# Editing a minibinder against a peroxiredoxin

The target is a thioredoxin-dependent peroxiredoxin from Alphaproteobacteria, an enzyme that reduces peroxides.

Target sequence: MTLLAAGDTAPHVTLPRDGGEIVNLGDFAGKNVVLYFYPRDDTSGCTKEAIDFTQNLAEFDALNAVVLGVSKDPVKKHDKFVAKHDLKIALLADTDSDVCERYGVWVEKKMYGKTHMGIERATFLIGPDGKIKQIWRKVRVPGHVDAVLEALRA

Its site spans the stretch from Pro39 to Cys46, a pair of strands around Met111 and Tyr112, and nearby charged residues such as Lys138 and Arg140. The binder, an 83-residue miniprotein, met it with two helices and an acidic tail.

Starting binder: GPYYYNPRLMRRLRRFMRRLRRLRRRLSRRALRELAGSFLFEIFPEDFEFYDYLFRNRYYRRFFRRFGVRIVNADDDDYDEYP

Backbone model:
């Protein structure tokens, strides 16, 4: 299986968001989409990333961009996460689907000499034509949202 | 102060820490490291928020380092836990 690259058509996404509404990636044709994947709700890194995106939503909006977060947490956990931190981005639940797999971000991880499956923190910048413009893999949260904004302004 | 609290896991952690201190004179450094790492690996999937609380807490980071284990950030990429 070949990893996605810039220029590839973004794999389709049909997932429920916080609040339960179904989001289809195709509904954002004509806009930039920042589709980011994070390991799980309400850990410190994932919380900081979601807050950083929320705090910059006006700048994303000015650049004709929407921000969507994806994890395998269920909708009800996303509801709690959104309410707890006053998040303003849509969080998509890949609980019963294979979006993370299709994007190549459901990977084997190693901790304490043992293996487990988890989401690789990654961000896909998808252009108005539905093609991937840029990919950040193995993302570290500090400075990341600014890097995505910089890419959108380029 | 800390805004996250899991009293069951906190009691389990405190009991484990007391056990590590008692075993320090009876087990090799490698055995203690393996025991501490296995504990952290077991609690990781049980409560990710509790695990992250330990990661962010200087006291618990220092305690586990004394036993040869650095608490790793589960939000990051793969990490060798016995550096």
């Amino acid at each position: 299986m070949t990893l996605l690259a810039a220029g590839d058509t973004a794999p389709h996404v049909t997932l429920p968001r916080d609040g339960g509404e179904i989001v289809n990636l195709g509904d954002f044709a004509g806009k930039n989409v920042v589709l980011y994947f994070y390991p799980r709700d309400d850990t410190s890194g994932c919380t900081k990333e979601a807050i950083d995106f929320t705090q910059n939503l006006a700048e994303f909006d000015a650049l004709n961009a929407v921000v969507l977060g994806v994890s395998k947490d269920p909708v009800k956990k996303h509801d709690k996460f959104v309410a707890k931190h006053d998040l303003k981005i849509a969080l998509l639940a890949d609980t019963d689907s294979d979006v993370c797999e299709r994007y190549g971000v459901w990977v084997e991880k190693k901790m304490y000499g043992k293996t487990h499956m988890g989401i690789e923190r990654a961000t896909f910048l998808i252009g108005p034509d539905g093609k991937i413009k840029q990919i950040w893999r193995k993302v570290r949260v500090p400075g990341h949202v600014d890097a995505v904004l910089e890419a959108l302004r380029a | 102060g800390p805004y996250y609290y899991n009293p069951r896991l906190m009691r389990r952690l405190r009991r484990f820490m007391r056990r590590l201190r008692r075993l320090r004179r009876r087990l090799s450094r490698r055995a203690l490291r393996e025991l501490a790492g296995s504990f952290l690996f077991e609690i990781f999937p049980e409560d990710f928020e509790f695990y992250d609380y330990l990661f962010r807490n200087r006291y618990y980071r220092r305690f586990f380092r004394r036993f040869g284990v650095r608490i790793v950030n589960a939000d990051d990429d793969d990490y060798d836990e016995y550096p």

All structures and binding outcomes here came from computational prediction, not experiment.

## Step 1: F48P

F48P was predicted to be tolerated, and the starting design remained the current lead. Proline lay against the target's Arg40 as phenylalanine had, suggesting that this contact did not require an aromatic ring.

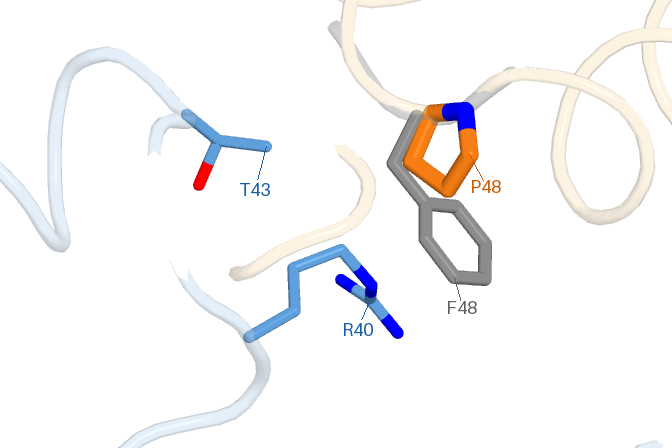
F48P beside the target's Arg40 and Thr43, with the old side chain gray, the new one orange and target residues blue. Only one of the repeated predictions is pictured each time, with dashes for its possible hydrogen bonds; the discussion ignores those that don't recur across predictions.

## Step 2: D76E

D76E left predicted binding about the same and was not kept. Aspartate had formed a salt bridge with the target's Arg140, whereas the longer glutamate only grazed it.

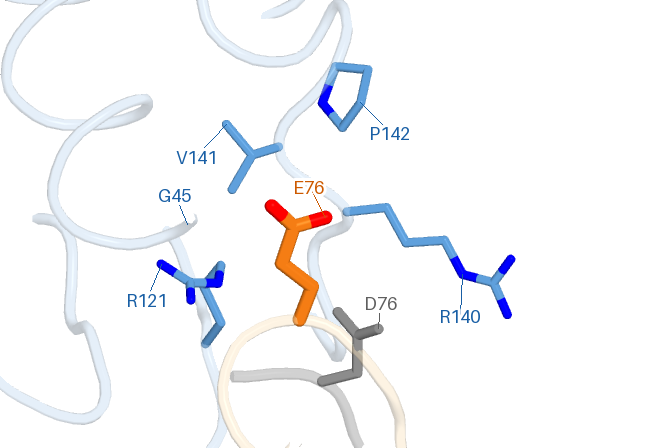
D76E with the target's Arg121 and Arg140.

## Step 3: F44D, E49Y and E81V

This trio was predicted to bind far worse and was dropped. No reliable bound arrangement emerged. Replacing the binder's Phe44, which had rested on the target's Arg40 and Met111, with a charged group may have been costly, but no change was tested alone.

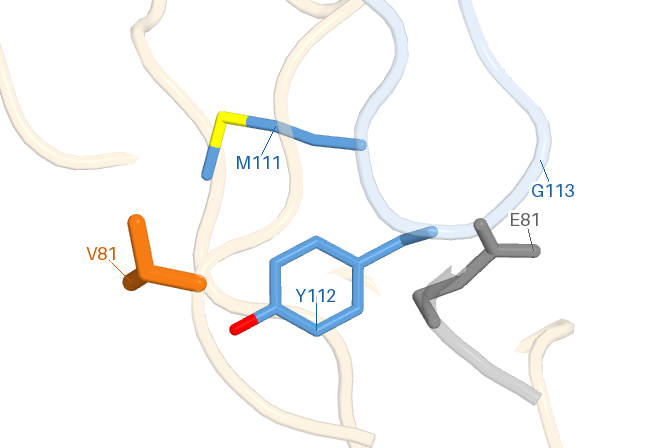
E81V, overlaid on the earlier pose, near the target's Met111 and Tyr112.

## Step 4: F41Y, E49R and R56Y

These changes were predicted to be advantageous, and the variant became the current lead. The binder's Tyr41 kept phenylalanine's packing against the target's Met111, Tyr112 and Lys114, and added hydrogen bonds to His116 and the Thr115 backbone. Arg49 turned a like-charge encounter with the target's Asp42 into a salt bridge, though it sat near Lys84. Tyr56 settled against the target's Ser44, which arginine had only brushed. Any of them could have contributed.

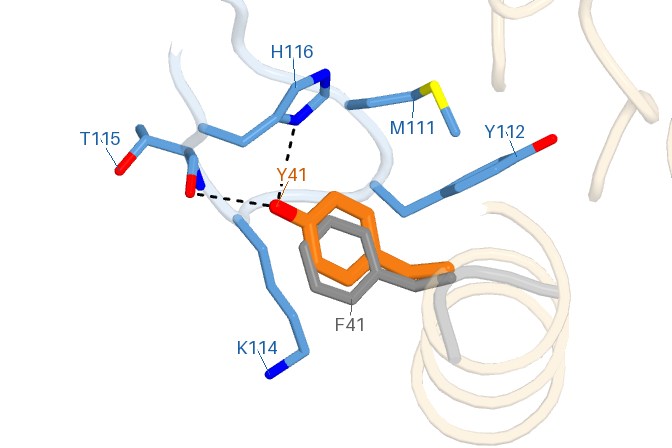
F41Y among the target's Met111, Tyr112, Lys114, Thr115 and His116.

## Step 5: Y41W, F44D and D75Y

The combination was predicted to be severely damaging and was discarded. It could not be placed on the target with confidence. It altered both binder rings that touched the target's Met111 and His116, and removed Asp75's salt bridge to the target's Arg40, leaving several possible causes.

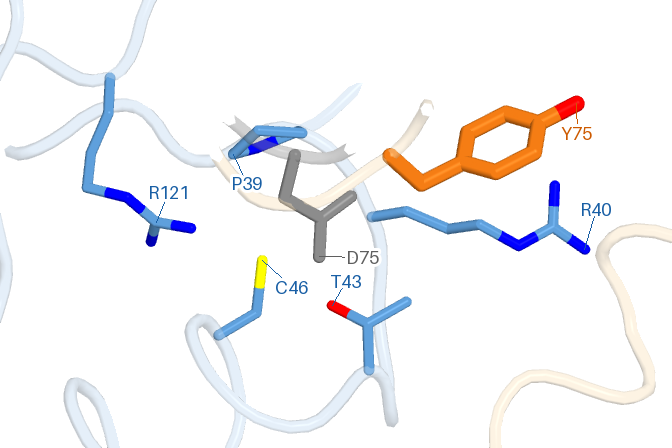
D75Y near the target's Pro39, Arg40 and Thr43.

## Step 6: Y41G and F48D

Predicted binding was much worse with this pair, so the current lead stood. The binding position became uncertain. Glycine offered none of Tyr41's side-chain interactions, and aspartate put a charge where Phe48 had covered the target's Arg40.

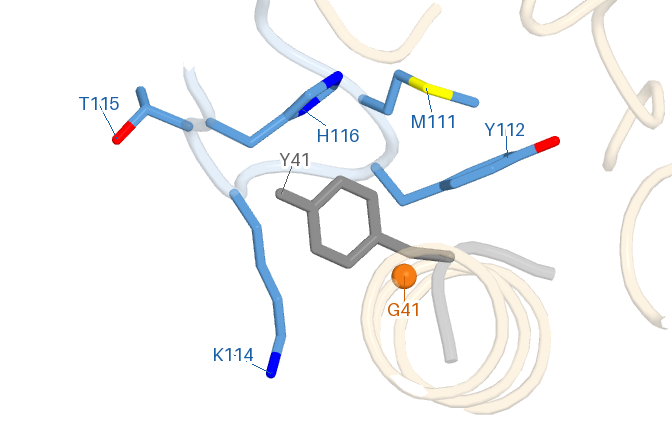
Y41G beside the target's Met111, Tyr112 and His116.

## Step 7: F48S, D75Y and E81N

This variant was predicted to bind far worse and was set aside. No dependable complex was found. The binder's Phe48 and Asp75 had both engaged the target's Arg40, and Glu81 had touched Tyr112, so several supports may have weakened together.

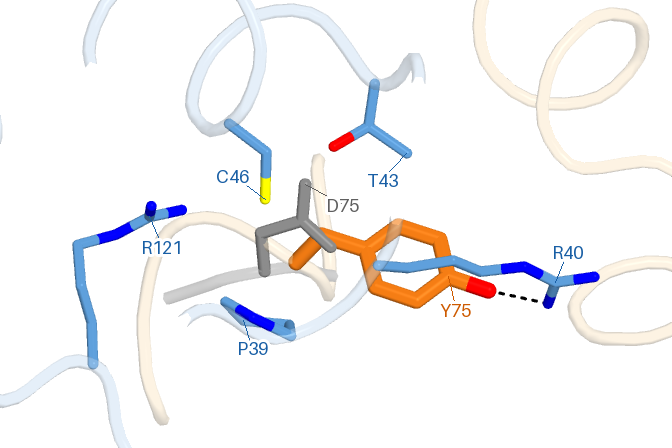
D75Y with the target's Arg40, Thr43 and Arg121.

## Step 8: Y41H and D52G

Together these were predicted to be highly damaging and were rejected. The model settled on no convincing arrangement. Histidine is shorter than tyrosine and may not have reached the same partners, while glycine lacked the side chain with which Asp52 had hydrogen-bonded to the target's Ser44.

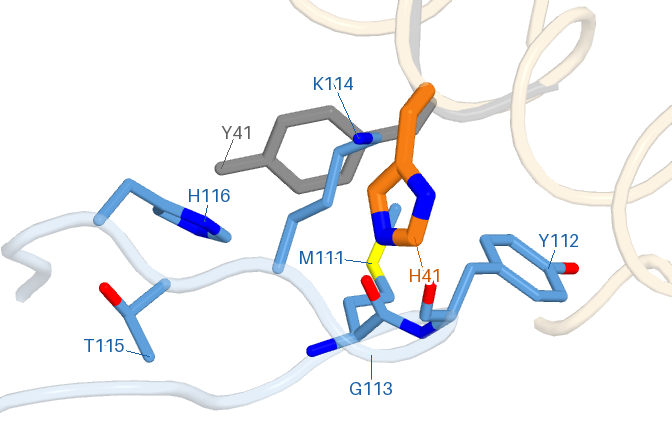
Y41H, overlaid on the earlier pose, near the target's Tyr112, Thr115 and His116.

## Step 9: R70L and V72Q

The pair was predicted to bind worse and was not kept. Leu70 lost the backbone hydrogen bond that Arg70 had made to the target's Tyr112, although Gln72 preserved valine's contacts and added a bond to that residue's backbone. The binder's Asp77 also lost contacts with the target's Arg121 and Lys138, hinting at a disturbed tail.

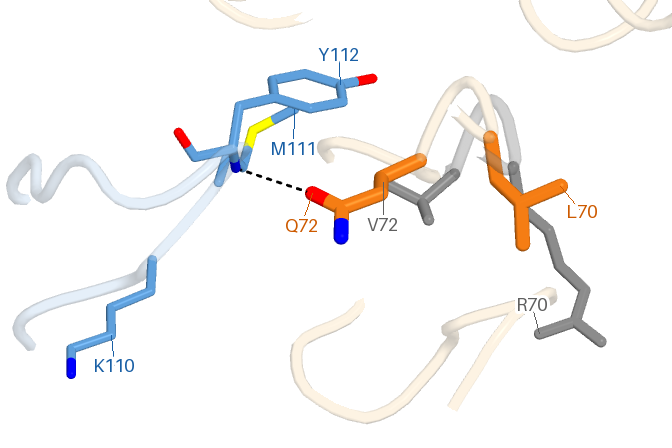
R70L and V72Q beside the target's Met111 and Tyr112.

## Step 10: D76E

On the current lead, D76E was predicted to bind better and was carried forward. Aspartate now lay against the target's Arg140 without a salt bridge. Glutamate formed one, while keeping a backbone hydrogen bond to Lys109. Given step 2, its extra length probably helped only when the tail was suitably placed.

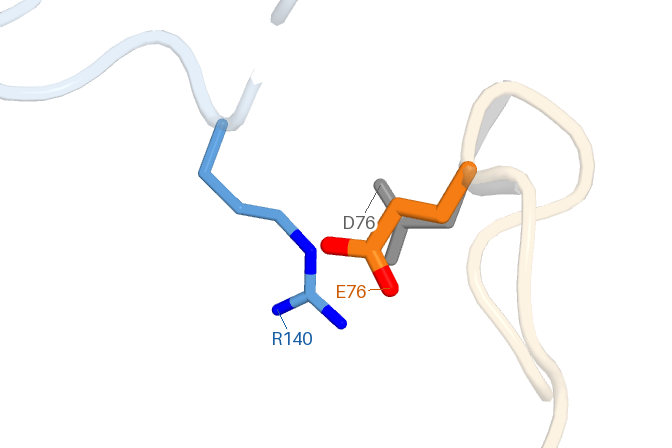
D76E with the target's Arg140.

## Step 11: Y41A, D78Y and E81Y

These changes were predicted to be damaging and were dropped. Ala41 still touched the target's Tyr112 and Lys114 but lost Met111, Thr115 and His116. Tyr78 traded a salt bridge with the target's Lys138 for packing and a bond to the Arg121 backbone, and Tyr81 bonded to Tyr112 backbone to backbone. The new contacts apparently did not offset the losses.

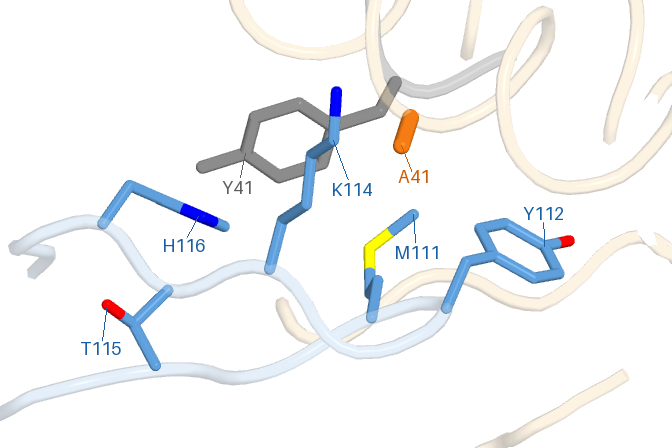
Y41A among the target's Met111, Tyr112, Lys114 and His116.

## Step 12: F48P and Y56R

This pair was predicted to bind much worse, leaving the current lead unchanged. Both new residues kept their predecessors' target partners, Arg40 and Ser44. Elsewhere, the binder's Tyr41 lost its hydrogen bond to His116, and Asp78 its salt bridge to Lys138. The contacts did not readily explain so large a drop.

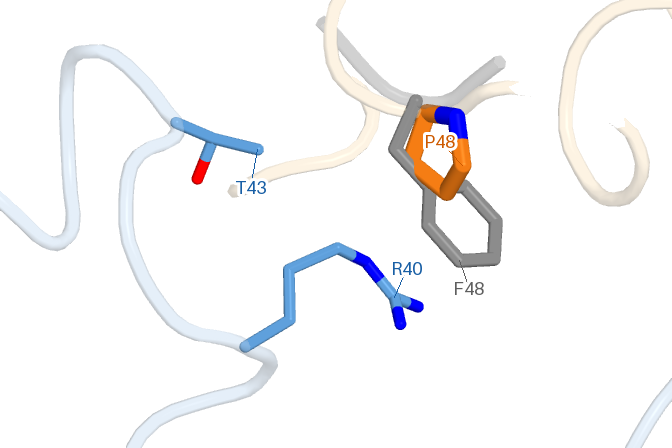
F48P near the target's Arg40 and Thr43.

## Step 13: P45M and F48P

Predicted binding was better with this pair, which became the current lead. Pro48 maintained the contact with the target's Arg40, and the binder's Tyr51 gained packing on Met111, though Asp78 lost its salt bridge. Neither proline nor methionine at binder position 45 touched the target consistently. Moving a proline may have adjusted the junction between the helices, but the contacts left the gain largely unexplained.

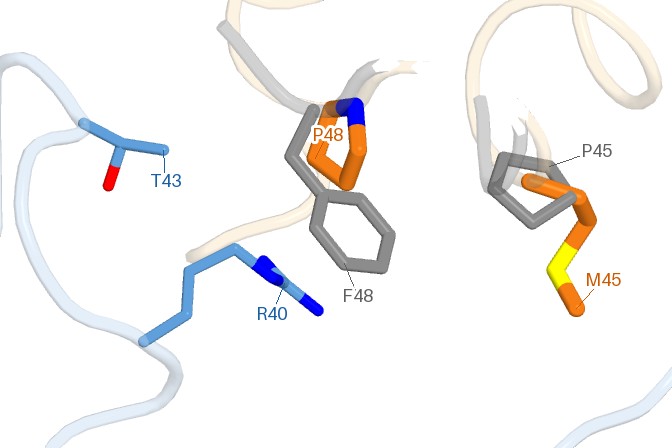
P45M and F48P, with the target's Arg40 and Thr43.

## Step 14: L40Y and F44H

The variant was predicted to bind far worse and was discarded. The binder's Tyr40 lay on the target's Tyr112 as leucine had. His44, however, retained Met111 while losing phenylalanine's contacts with the target's Arg40 and His116. That made the smaller, more polar ring the likelier cause, though it was not isolated.

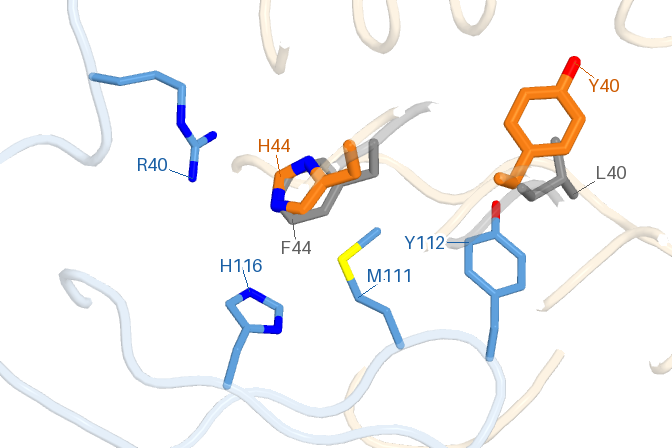
L40Y and F44H with the target's Arg40, Met111, Tyr112 and His116.

## Step 15: Y56R

Alone, Y56R was predicted to be tolerated, and the current lead kept tyrosine. Arginine only skimmed the target's Ser44, so close packing there seemed dispensable. Because the binder already carried Pro48, the drop in step 12 probably depended on context, perhaps on Pro45.

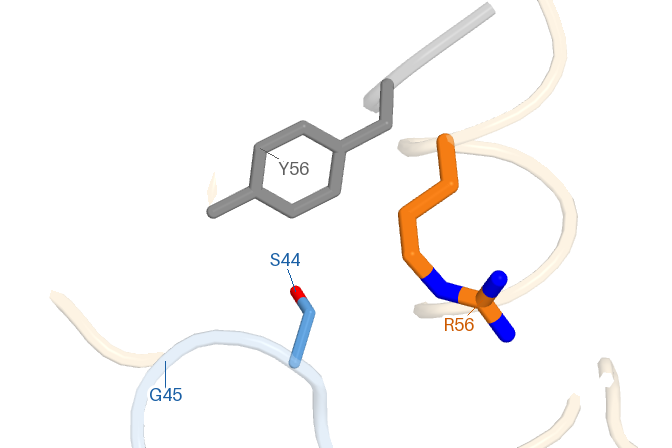
Y56R beside the target's Ser44 and Gly45.

## Step 16: D75Y

D75Y was predicted to be severely damaging and was rejected. Tyrosine still touched the target's Pro39 and Thr43, but gave Arg40 only a hydrogen bond in place of aspartate's salt bridge. The binder shifted, and its Glu76 and Asp77 lost their salt bridges to Arg140 and Lys109. A compact acid here appeared to anchor the tail, which may also help explain steps 5 and 7.

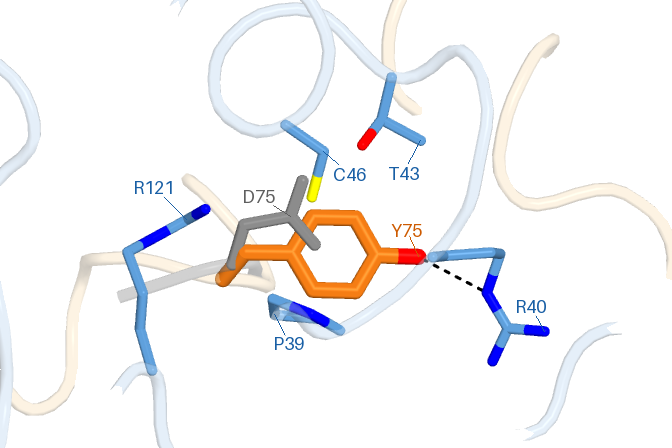
D75Y against the target's Pro39, Arg40 and Thr43.

## Step 17: Y41F, R49F and Y51H

This trio was predicted to bind far worse and was not adopted. Phe41 kept the packing but lost the hydrogen bonds to the target's Thr115 and His116. Phe49 gave up the salt bridge with Asp42, and His51 held Tyr112 but lost Met111. The cost could not be divided among them.

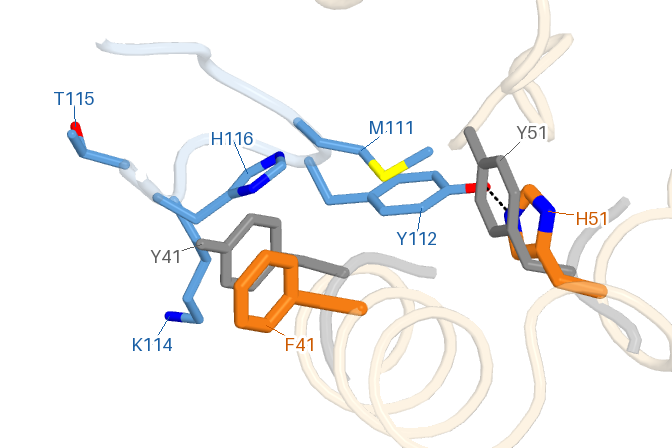
Y41F and Y51H near the target's Met111, Tyr112, Thr115 and His116.

## The final design

The best design was that of step 13, carrying F41Y, P45M, F48P, E49R, R56Y and D76E. It was predicted to bind far better than the start, with a confidently modelled interface.

Final binder: GPYYYNPRLMRRLRRFMRRLRRLRRRLSRRALRELAGSFLYEIFMEDPRFYDYLFYNRYYRRFFRRFGVRIVNADEDDYDEYP

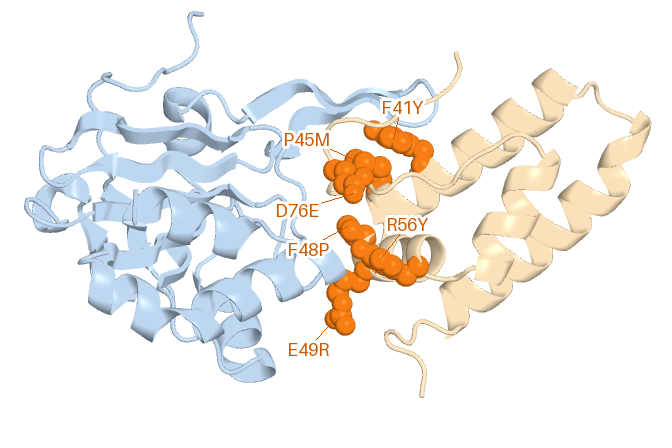
The final complex, with the target pale blue, the binder pale orange and side chains that differ from the start as orange spheres.

## What this target wants

The predictions favored surrounding the target's Met111 and Tyr112 with aromatic and nonpolar side chains, notably the binder's Tyr41, Phe44 and Tyr51, supported by Leu40 and Val72. Tyrosine at 41 combined packing with hydrogen bonds to the target's Thr115 and His116.

They also favored matched charges: the binder's Asp75 against the target's Arg40, Arg49 against Asp42, and Glu76 against Arg140. Binder Asp52 supplied hydrogen bonds to the target's Ser44. Binder position 56 accepted tyrosine or arginine, and 48 phenylalanine or proline, depending on context.

The clearest change to avoid was tyrosine in place of Asp75. Replacing Tyr41, or putting polar residues at binder positions 44 or 48, also went with worse predicted binding, although those changes were only ever tried alongside others.